# Minibinder variants against a NifU C-terminal domain protein

The target is the NIF system FeS cluster assembly NifU C-terminal domain-containing protein from Actinomycetota.

Target sequence: MHEQVAEVIEIIRPAIQADGGDINLLDIDVETGIVTVELTGACVSCPASTVTMKAGIERIMKDRVPGVTEVRQPGEDLVETGTTVSL

Starting binder sequence: MPPSPAEIAAARSFVRRMLRLYIKMEADKKAISIILDFADFFIEQYPERGEDEEIRRLMRRRRRMKAQ

Predicted complex (target, then binder):
Amino acid sequence: MHEQVAEVIEIIRPAIQADGGDINLLDIDVETGIVTVELTGACVSCPASTVTMKAGIERIMKDRVPGVTEVRQPGEDLVETGTTVSL
Amino acid sequence: MPPSPAEIAAARSFVRRMLRLYIKMEADKKAISIILDFADFFIEQYPERGEDEEIRRLMRRRRRMKAQ
């Protein structure tokens, strides 16, 4: 799991860096399949929003790395399951 | 709420640069497959009609490489 996650990150990193950002692997929880990454350099490398970038990374990880269930950023974990029924 | 025109333009610009970069680097088949899937996600979020012909040509070429 770890090597496969790191490989995906290294593959996408040049694209993120070319637009002025960066991506860092912070943690992998093999029991839960939660991968924690840090996206920095914000605005010019964010094609729509950080949420969309994270969702794209998550989709690729879940498709390519068996066992991955979620990709998170630090601080996003602090916003646990709030009951969000608005919208 | 649909994305704004600025968000669409930014996403397309990112996708174009990413595809050109990895083709120019001649990345291996696995890397191309992953980048293609990544690009597809952004295109699905921000659909466009015909304006980015170069992106569509690059996507077709890379899908052939993925199938090999």
């Amino acid at each position: 799991m770890h090597e496969q996650v790191a490989e995906v990150i290294e593959i996408i990193r040049p694209a993120i860096q070319a637009d002025g950002g960066d991506i860092n692997l912070l943690d992998i929880d093999v029991e839960t399949g939660i991968v924690t990454v840090e996206l920095t350099g914000a605005c010019v490398s964010c094609p729509a929003s950080t949420v969309t970038m994270k969702a794209g990374i998550e989709r690729i990880m879940k498709d390519r790395v068996p066992g991955v269930t979620e990709v998170r950023q630090p601080g996003e974990d602090l916003v646990e399951t709030g009951t969000t029924v608005s919208l | 709420m649909p994305p704004s025109p600025a968000e669409i333009a930014a996403a397309r610009s990112f996708v174009r640069r990413m595809l050109r970069l990895y083709i120019k680097m001649e990345a291996d088949k696995k890397a191309i497959s992953i980048i293609l899937d990544f690009a597809d996600f952004f295109i699905e979020q921000y659909p466009e009609r015909g304006e980015d012909e170069e992106i569509r040509r690059l996507m077709r070429r890379r899908r052939r490489m993925k199938a090999q």

All structures are modeled, and every binding outcome is a prediction drawn from them rather than a measurement.

## 1. A11V

Ala11, in the binder's first helix, has no steady contact with the target. Enlarging it to valine is predicted to be tolerated, without a gain. Val11 reaches target Pro47, while binder Tyr46 loses its contacts with target Thr52, so the two changes may offset each other. The starting binder remains the parent sequence.

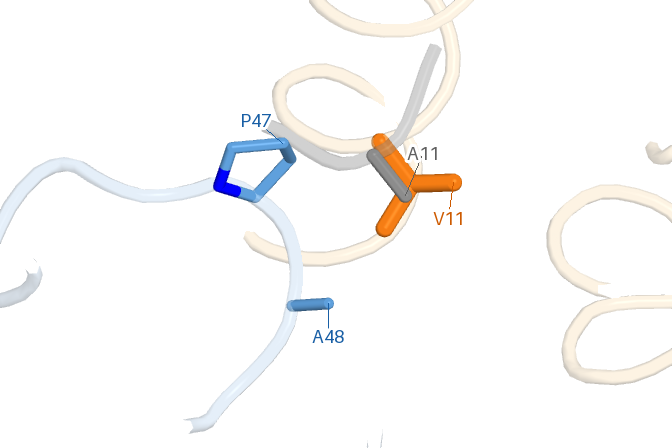
A11V beside target Pro47 and Ala48, with the old side chain gray, the new one orange and target residues blue. The close-ups each come from a single predicted structure, whose polar contacts are dashed; the discussion ignores those that don't recur across predictions.

## 2. Y46I

Isoleucine replaces Tyr46, a binder loop residue that rests against target Thr52 and hydrogen-bonds to it. The edit is computed to be neutral and is not kept. Ile46 makes no steady target contact, and binder Phe38 loses target Met53, suggesting that these interactions contribute little.

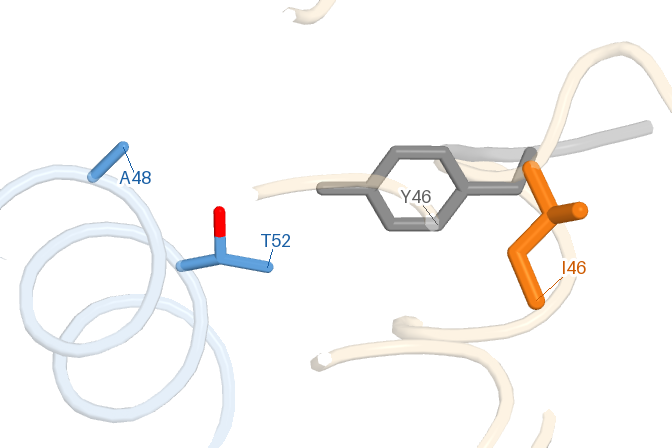
Y46I with target Ala48 and Thr52.

## 3. F42K

Phe42, in the binder's second helix, packs against target Thr52 and Met53. Lysine here is predicted to be severely damaging, and the binder can no longer be placed reliably on the target. The likely cause is the exchange of a broad nonpolar ring for a charge that is costly to bury.

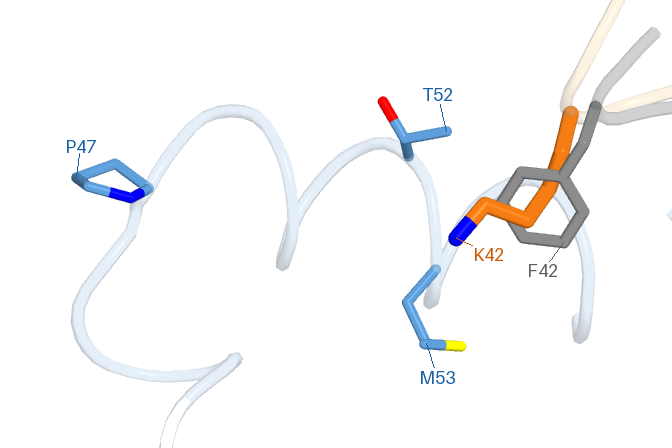
F42K with target Pro47, Thr52 and Met53.

## 4. K30R

This design puts arginine in place of binder Lys30, which lies against target Glu7 and forms a salt bridge with it. Predicted binding is essentially unchanged, and the parent sequence keeps lysine. Arg30 preserves the bridge but sits near the like charge of target Arg64, and binder Phe41 loses target Thr52. Either basic residue appears to serve.

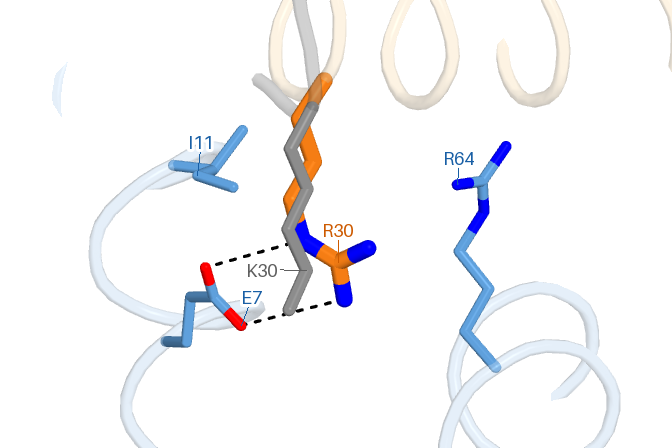
K30R with target Glu7, Ile11 and Arg64.

## 5. R17K

Binder Arg17, in the first helix, forms a salt bridge with target Asp19. Lysine is predicted to be tolerated but brings no benefit, so the parent sequence stands. The bridge persists, which probably explains the tolerance, although binder Tyr22 loses its hydrogen bond to the backbone of target Ala15.

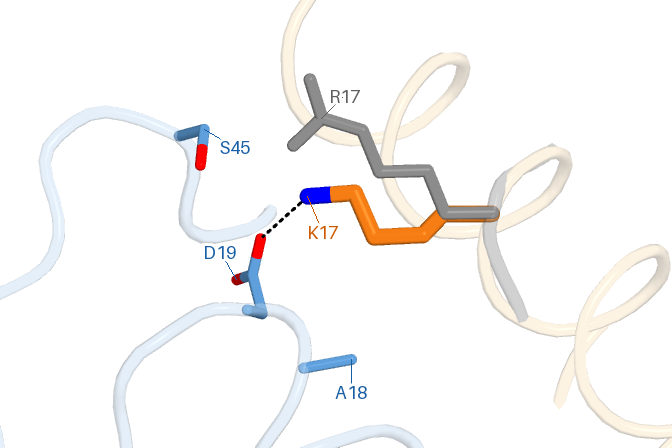
R17K with target Ala18, Asp19 and Ser45.

## 6. M1S

Serine replaces Met1 at the binder's N terminus, which has no steady target contact. The edit is computed to be favorable and enters the parent sequence. Ser1 does not engage the target either, so the contacts do not explain the gain.

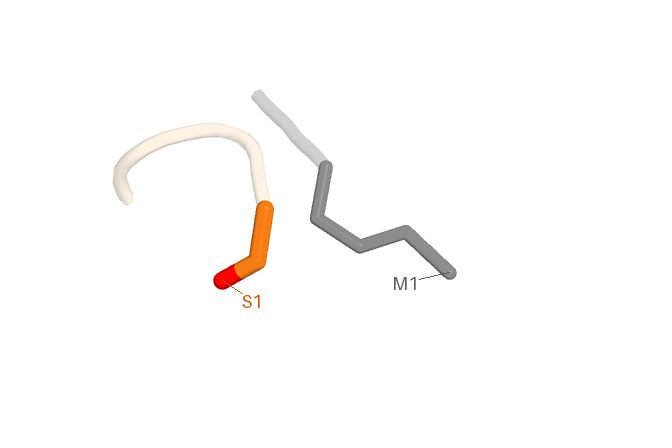
M1S, with no target residue close enough to draw.

## 7. F42R

In the current parent sequence, binder Phe42 touches target Ala48, Thr52 and Met53. Substituting arginine is computed to be strongly unfavorable, leaving no dependable binding geometry. Together with the lysine result, this suggests that a long aliphatic stem cannot stand in for the ring when it ends in a positive charge.

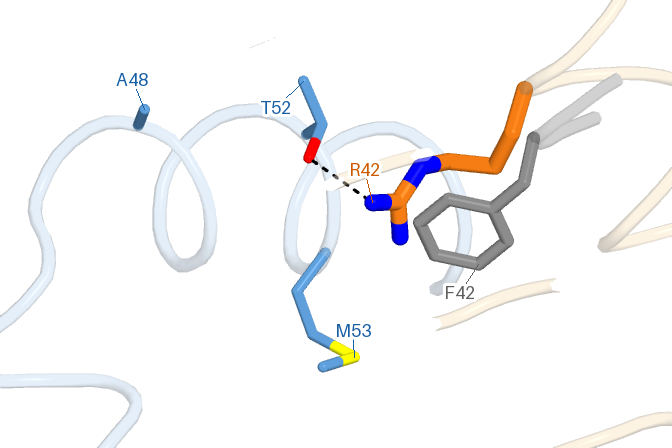
F42R with target Ala48, Thr52 and Met53.

## 8. F38L

Binder Phe38, in the second helix, sits against target Ile12, Met53, Gly56, Ile57 and Ile60. The smaller leucine is predicted to be advantageous and is carried forward.

Leu38 retains target Met53, Gly56 and Ile60. Around it, binder Tyr22 gains a hydrogen bond to the backbone of target Ile12, binder Ile34 reaches that same residue, and binder Asp37 meets target Ile60. Binder Ser33 loses its backbone hydrogen bond to target Arg64. Leucine may let the helix settle more closely while keeping the patch nonpolar.

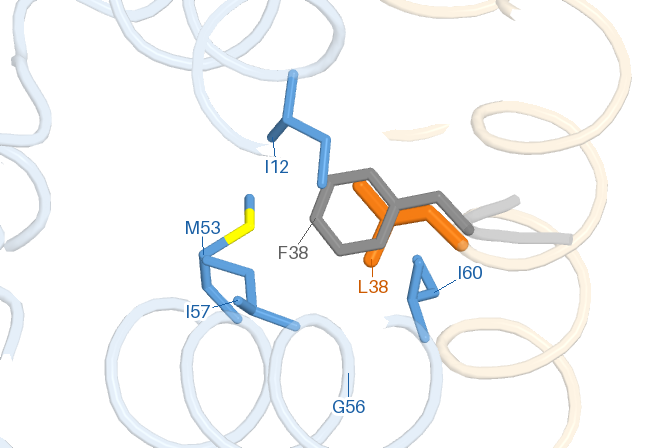
F38L with target Ile12, Met53, Gly56, Ile57 and Ile60.

## 9. F14H

Histidine replaces Phe14, which extends from the binder's first helix to target Ala15, Asp19 and Met53. This design is computed to be unfavorable. His14 keeps the latter two contacts but loses Ala15, and its smaller, more polar ring probably covers this partly nonpolar surface less well.

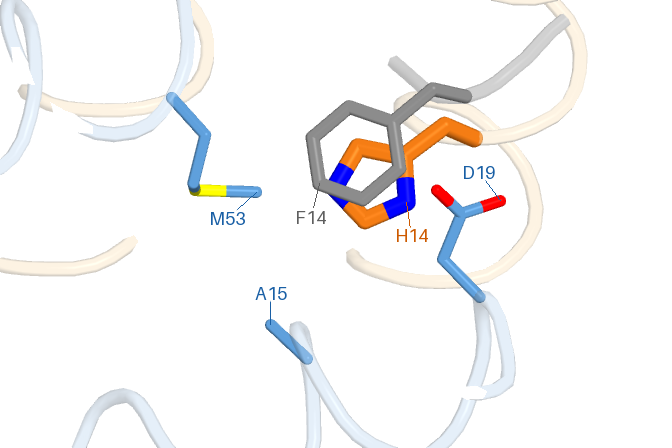
F14H with target Ala15, Asp19 and Met53.

## 10. M25F

Met25, further along the binder's first helix, leans on target Pro14. Phenylalanine at this position is predicted to be damaging. Phe25 finds no steady partner, and binder Tyr22 loses its bond to the backbone of target Ile12, although binder Leu38 now touches that residue. The rigid ring may be unable to follow the path of the flexible methionine.

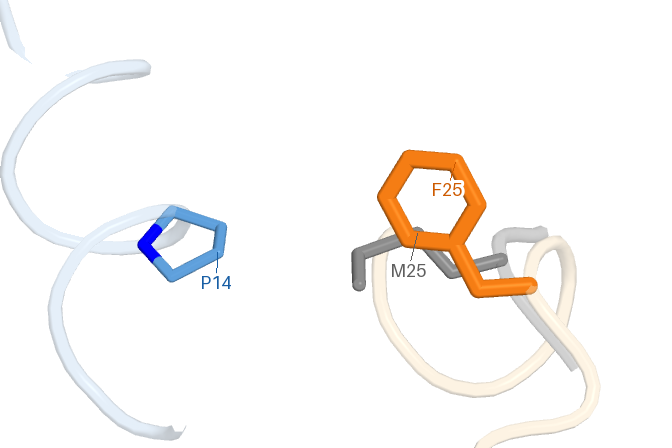
M25F with target Pro14.

## 11. Y22E

Binder Tyr22 hydrogen-bonds to the target backbone at Ile11, Ile12 and Ala15, and packs against target Ile11, Pro14 and Ala15. Changing it to glutamate is computed to be unfavorable. Glu22 holds none of these contacts, and nearby packing rearranges, with binder Met25 leaving target Pro14. Glutamate lacks the ring and, when charged, cannot donate a side-chain hydrogen bond to backbone carbonyls, which likely accounts for the loss.

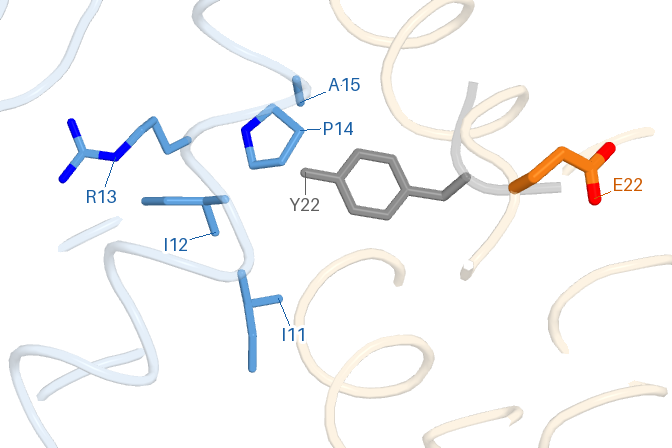
Y22E with target Ile11, Ile12, Arg13, Pro14 and Ala15.

## 12. I34E

Glutamate replaces Ile34, which projects from the binder's second helix onto target Ile11, Ile12, Ile60 and Arg64. The edit is predicted to be highly damaging, and no well-defined complex emerges. Burying a carboxylate among isoleucines probably costs more than any pairing with target Arg64 could return.

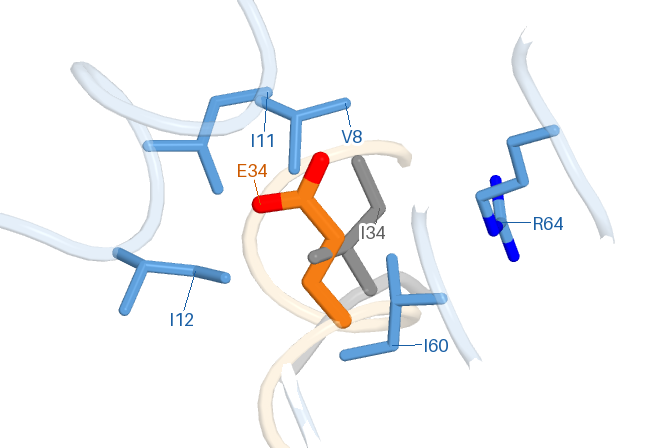
I34E laid onto the parent sequence's pose, with target Val8, Ile11, Ile12, Ile60 and Arg64.

## 13. R49L

Arg49, in the binder's third helix, has no steady partner on the target. Leucine here is computed to be favorable and joins the parent sequence. Leu49 also stays out of contact. Binder Arg17 gains target Ala18, while binder Tyr22 loses its bond to the backbone of target Ile12. These shifts do not clearly explain the result, and an effect on the binder's own fold is possible.

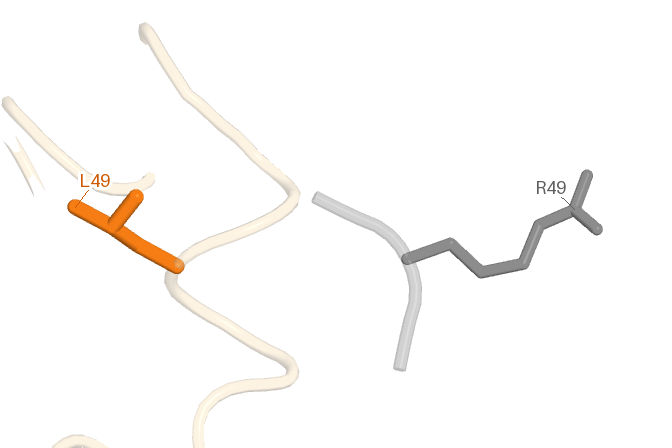
R49L, with the old binder laid onto the new pose and no target residue close enough to draw.

## 14. L38S

Binder Leu38 now rests on target Gly56 and Ile60. With serine in its place, the design is computed to be very unfavorable, and its placement on the target becomes uncertain. Although leucine improves on phenylalanine here, serine is probably too small and polar to fill the space over the target's glycine.

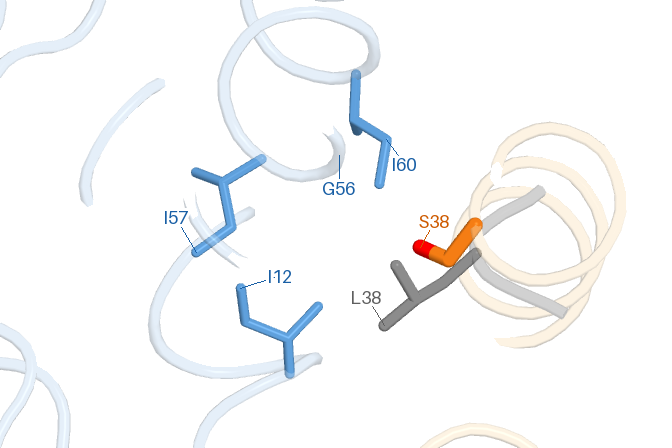
L38S with target Ile12, Gly56, Ile57 and Ile60.

## 15. Y46F

This edit removes the hydroxyl from binder Tyr46, which touches and hydrogen-bonds to target Thr52. It is predicted to be tolerated, with no advantage, and is not retained. Phe46 keeps the packing without the bond. As with isoleucine at this position, the hydrogen bond appears dispensable.

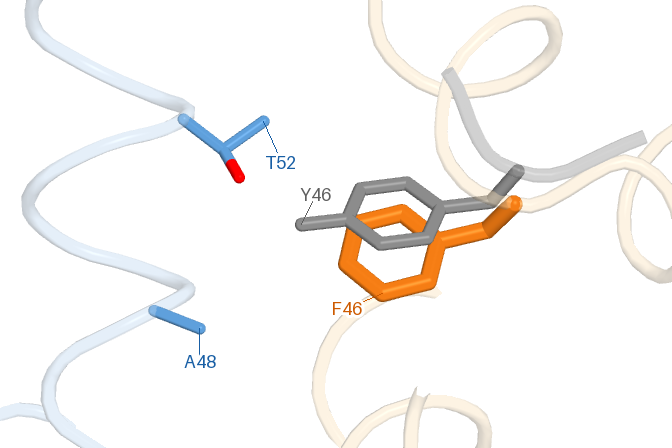
Y46F with target Ala48 and Thr52.

## 16. F14I and F41Q

Isoleucine replaces binder Phe14, which contacts target Ala15, Asp19 and Met53, and glutamine replaces binder Phe41, which covers target Thr52, Ala55, Gly56 and Arg59. The pair is computed to be neutral, leaving the parent sequence unchanged.

Ile14 only grazes target Asp19, Ser49 and Met53. Gln41 loses Thr52 but keeps its other partners and adds a hydrogen bond to target Arg59. Binder Tyr46 also releases target Thr52, while binder Lys30 gains target Ile11. The new contacts may offset the lost packing, but the effects of the two edits cannot be separated.

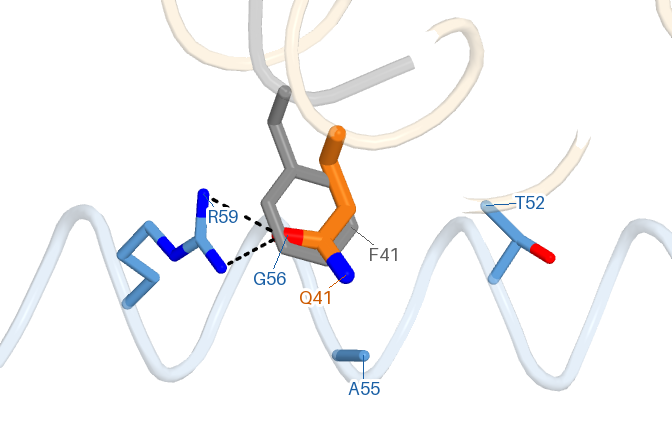
F41Q with target Thr52, Ala55, Gly56 and Arg59.

## 17. R17K and R62L

Binder Arg17, which touches target Ala18 and pairs with target Asp19, becomes lysine. Binder Arg62, in the fourth helix and without steady target contact, becomes leucine. This combination is predicted to be highly advantageous, and both edits enter the parent sequence.

Lys17 keeps the salt bridge but loses Ala18, and Leu62 stays off the target, so the contacts do not account for the gain. The neutral result for R17K alone points toward R62L, perhaps acting through the binder's fold. However, that result comes from a different parent sequence, and no design isolates R62L.

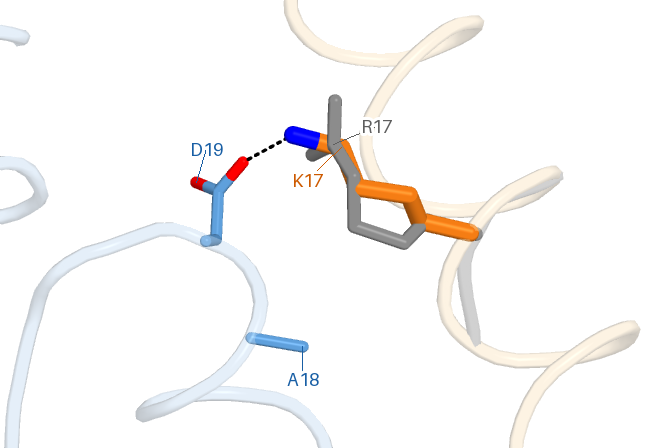
R17K with target Ala18 and Asp19.

## 18. I34E

In the updated parent sequence, glutamate replaces binder Ile34, which still contacts target Ile11, Ile12, Ile60 and Arg64. The edit is computed to be strongly unfavorable, again with no reliable bound arrangement. The intervening edits apparently cannot compensate for a charge in this nonpolar patch.

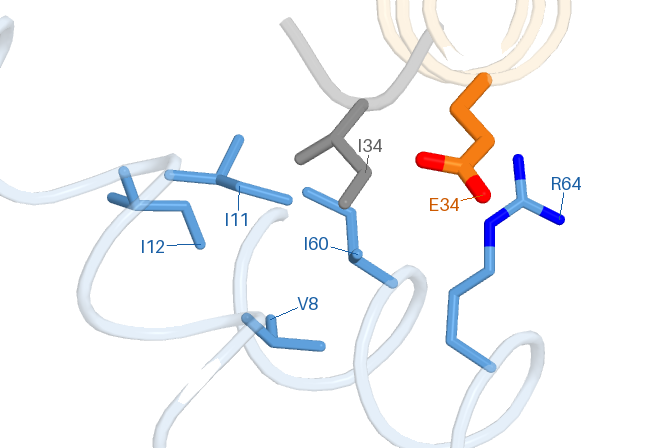
I34E with target Val8, Ile11, Ile12, Ile60 and Arg64.

## What the predictions favor

The best design comes from design 17 and carries M1S, R17K, F38L, R49L and R62L. Its interface is confidently modeled, and its predicted binding is far better than that of the starting binder.

Final binder sequence: SPPSPAEIAAARSFVRKMLRLYIKMEADKKAISIILDLADFFIEQYPELGEDEEIRRLMRRLRRMKAQ

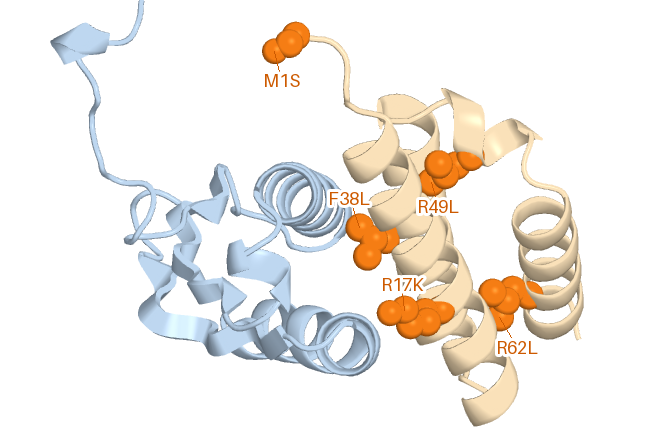
The final complex, with the target pale blue, the binder pale orange and side chains that differ from the start shown as orange spheres.

The predictions favor a nonpolar face on the binder's second helix: Ile34 against target Ile11, Ile12 and Ile60, Leu38 over target Gly56 and Ile60, and Phe42 on target Thr52 and Met53. On the first helix, they favor Tyr22 for packing and hydrogen bonds to the target backbone, flexible Met25 beside target Pro14, and a nonpolar residue at position 14.

Lysine and arginine both serve at binder positions 17 and 30, opposite target Asp19 and Glu7, and position 46 does not need its hydrogen bond. Edits away from the interface can also improve predicted binding, for reasons the contacts leave open.

The changes most to be avoided, according to the predictions, are a negative charge at binder position 34, a small polar residue at 38 and a positive charge at 42. Histidine at 14, glutamate at 22 and phenylalanine at 25 carry smaller but clear computed penalties.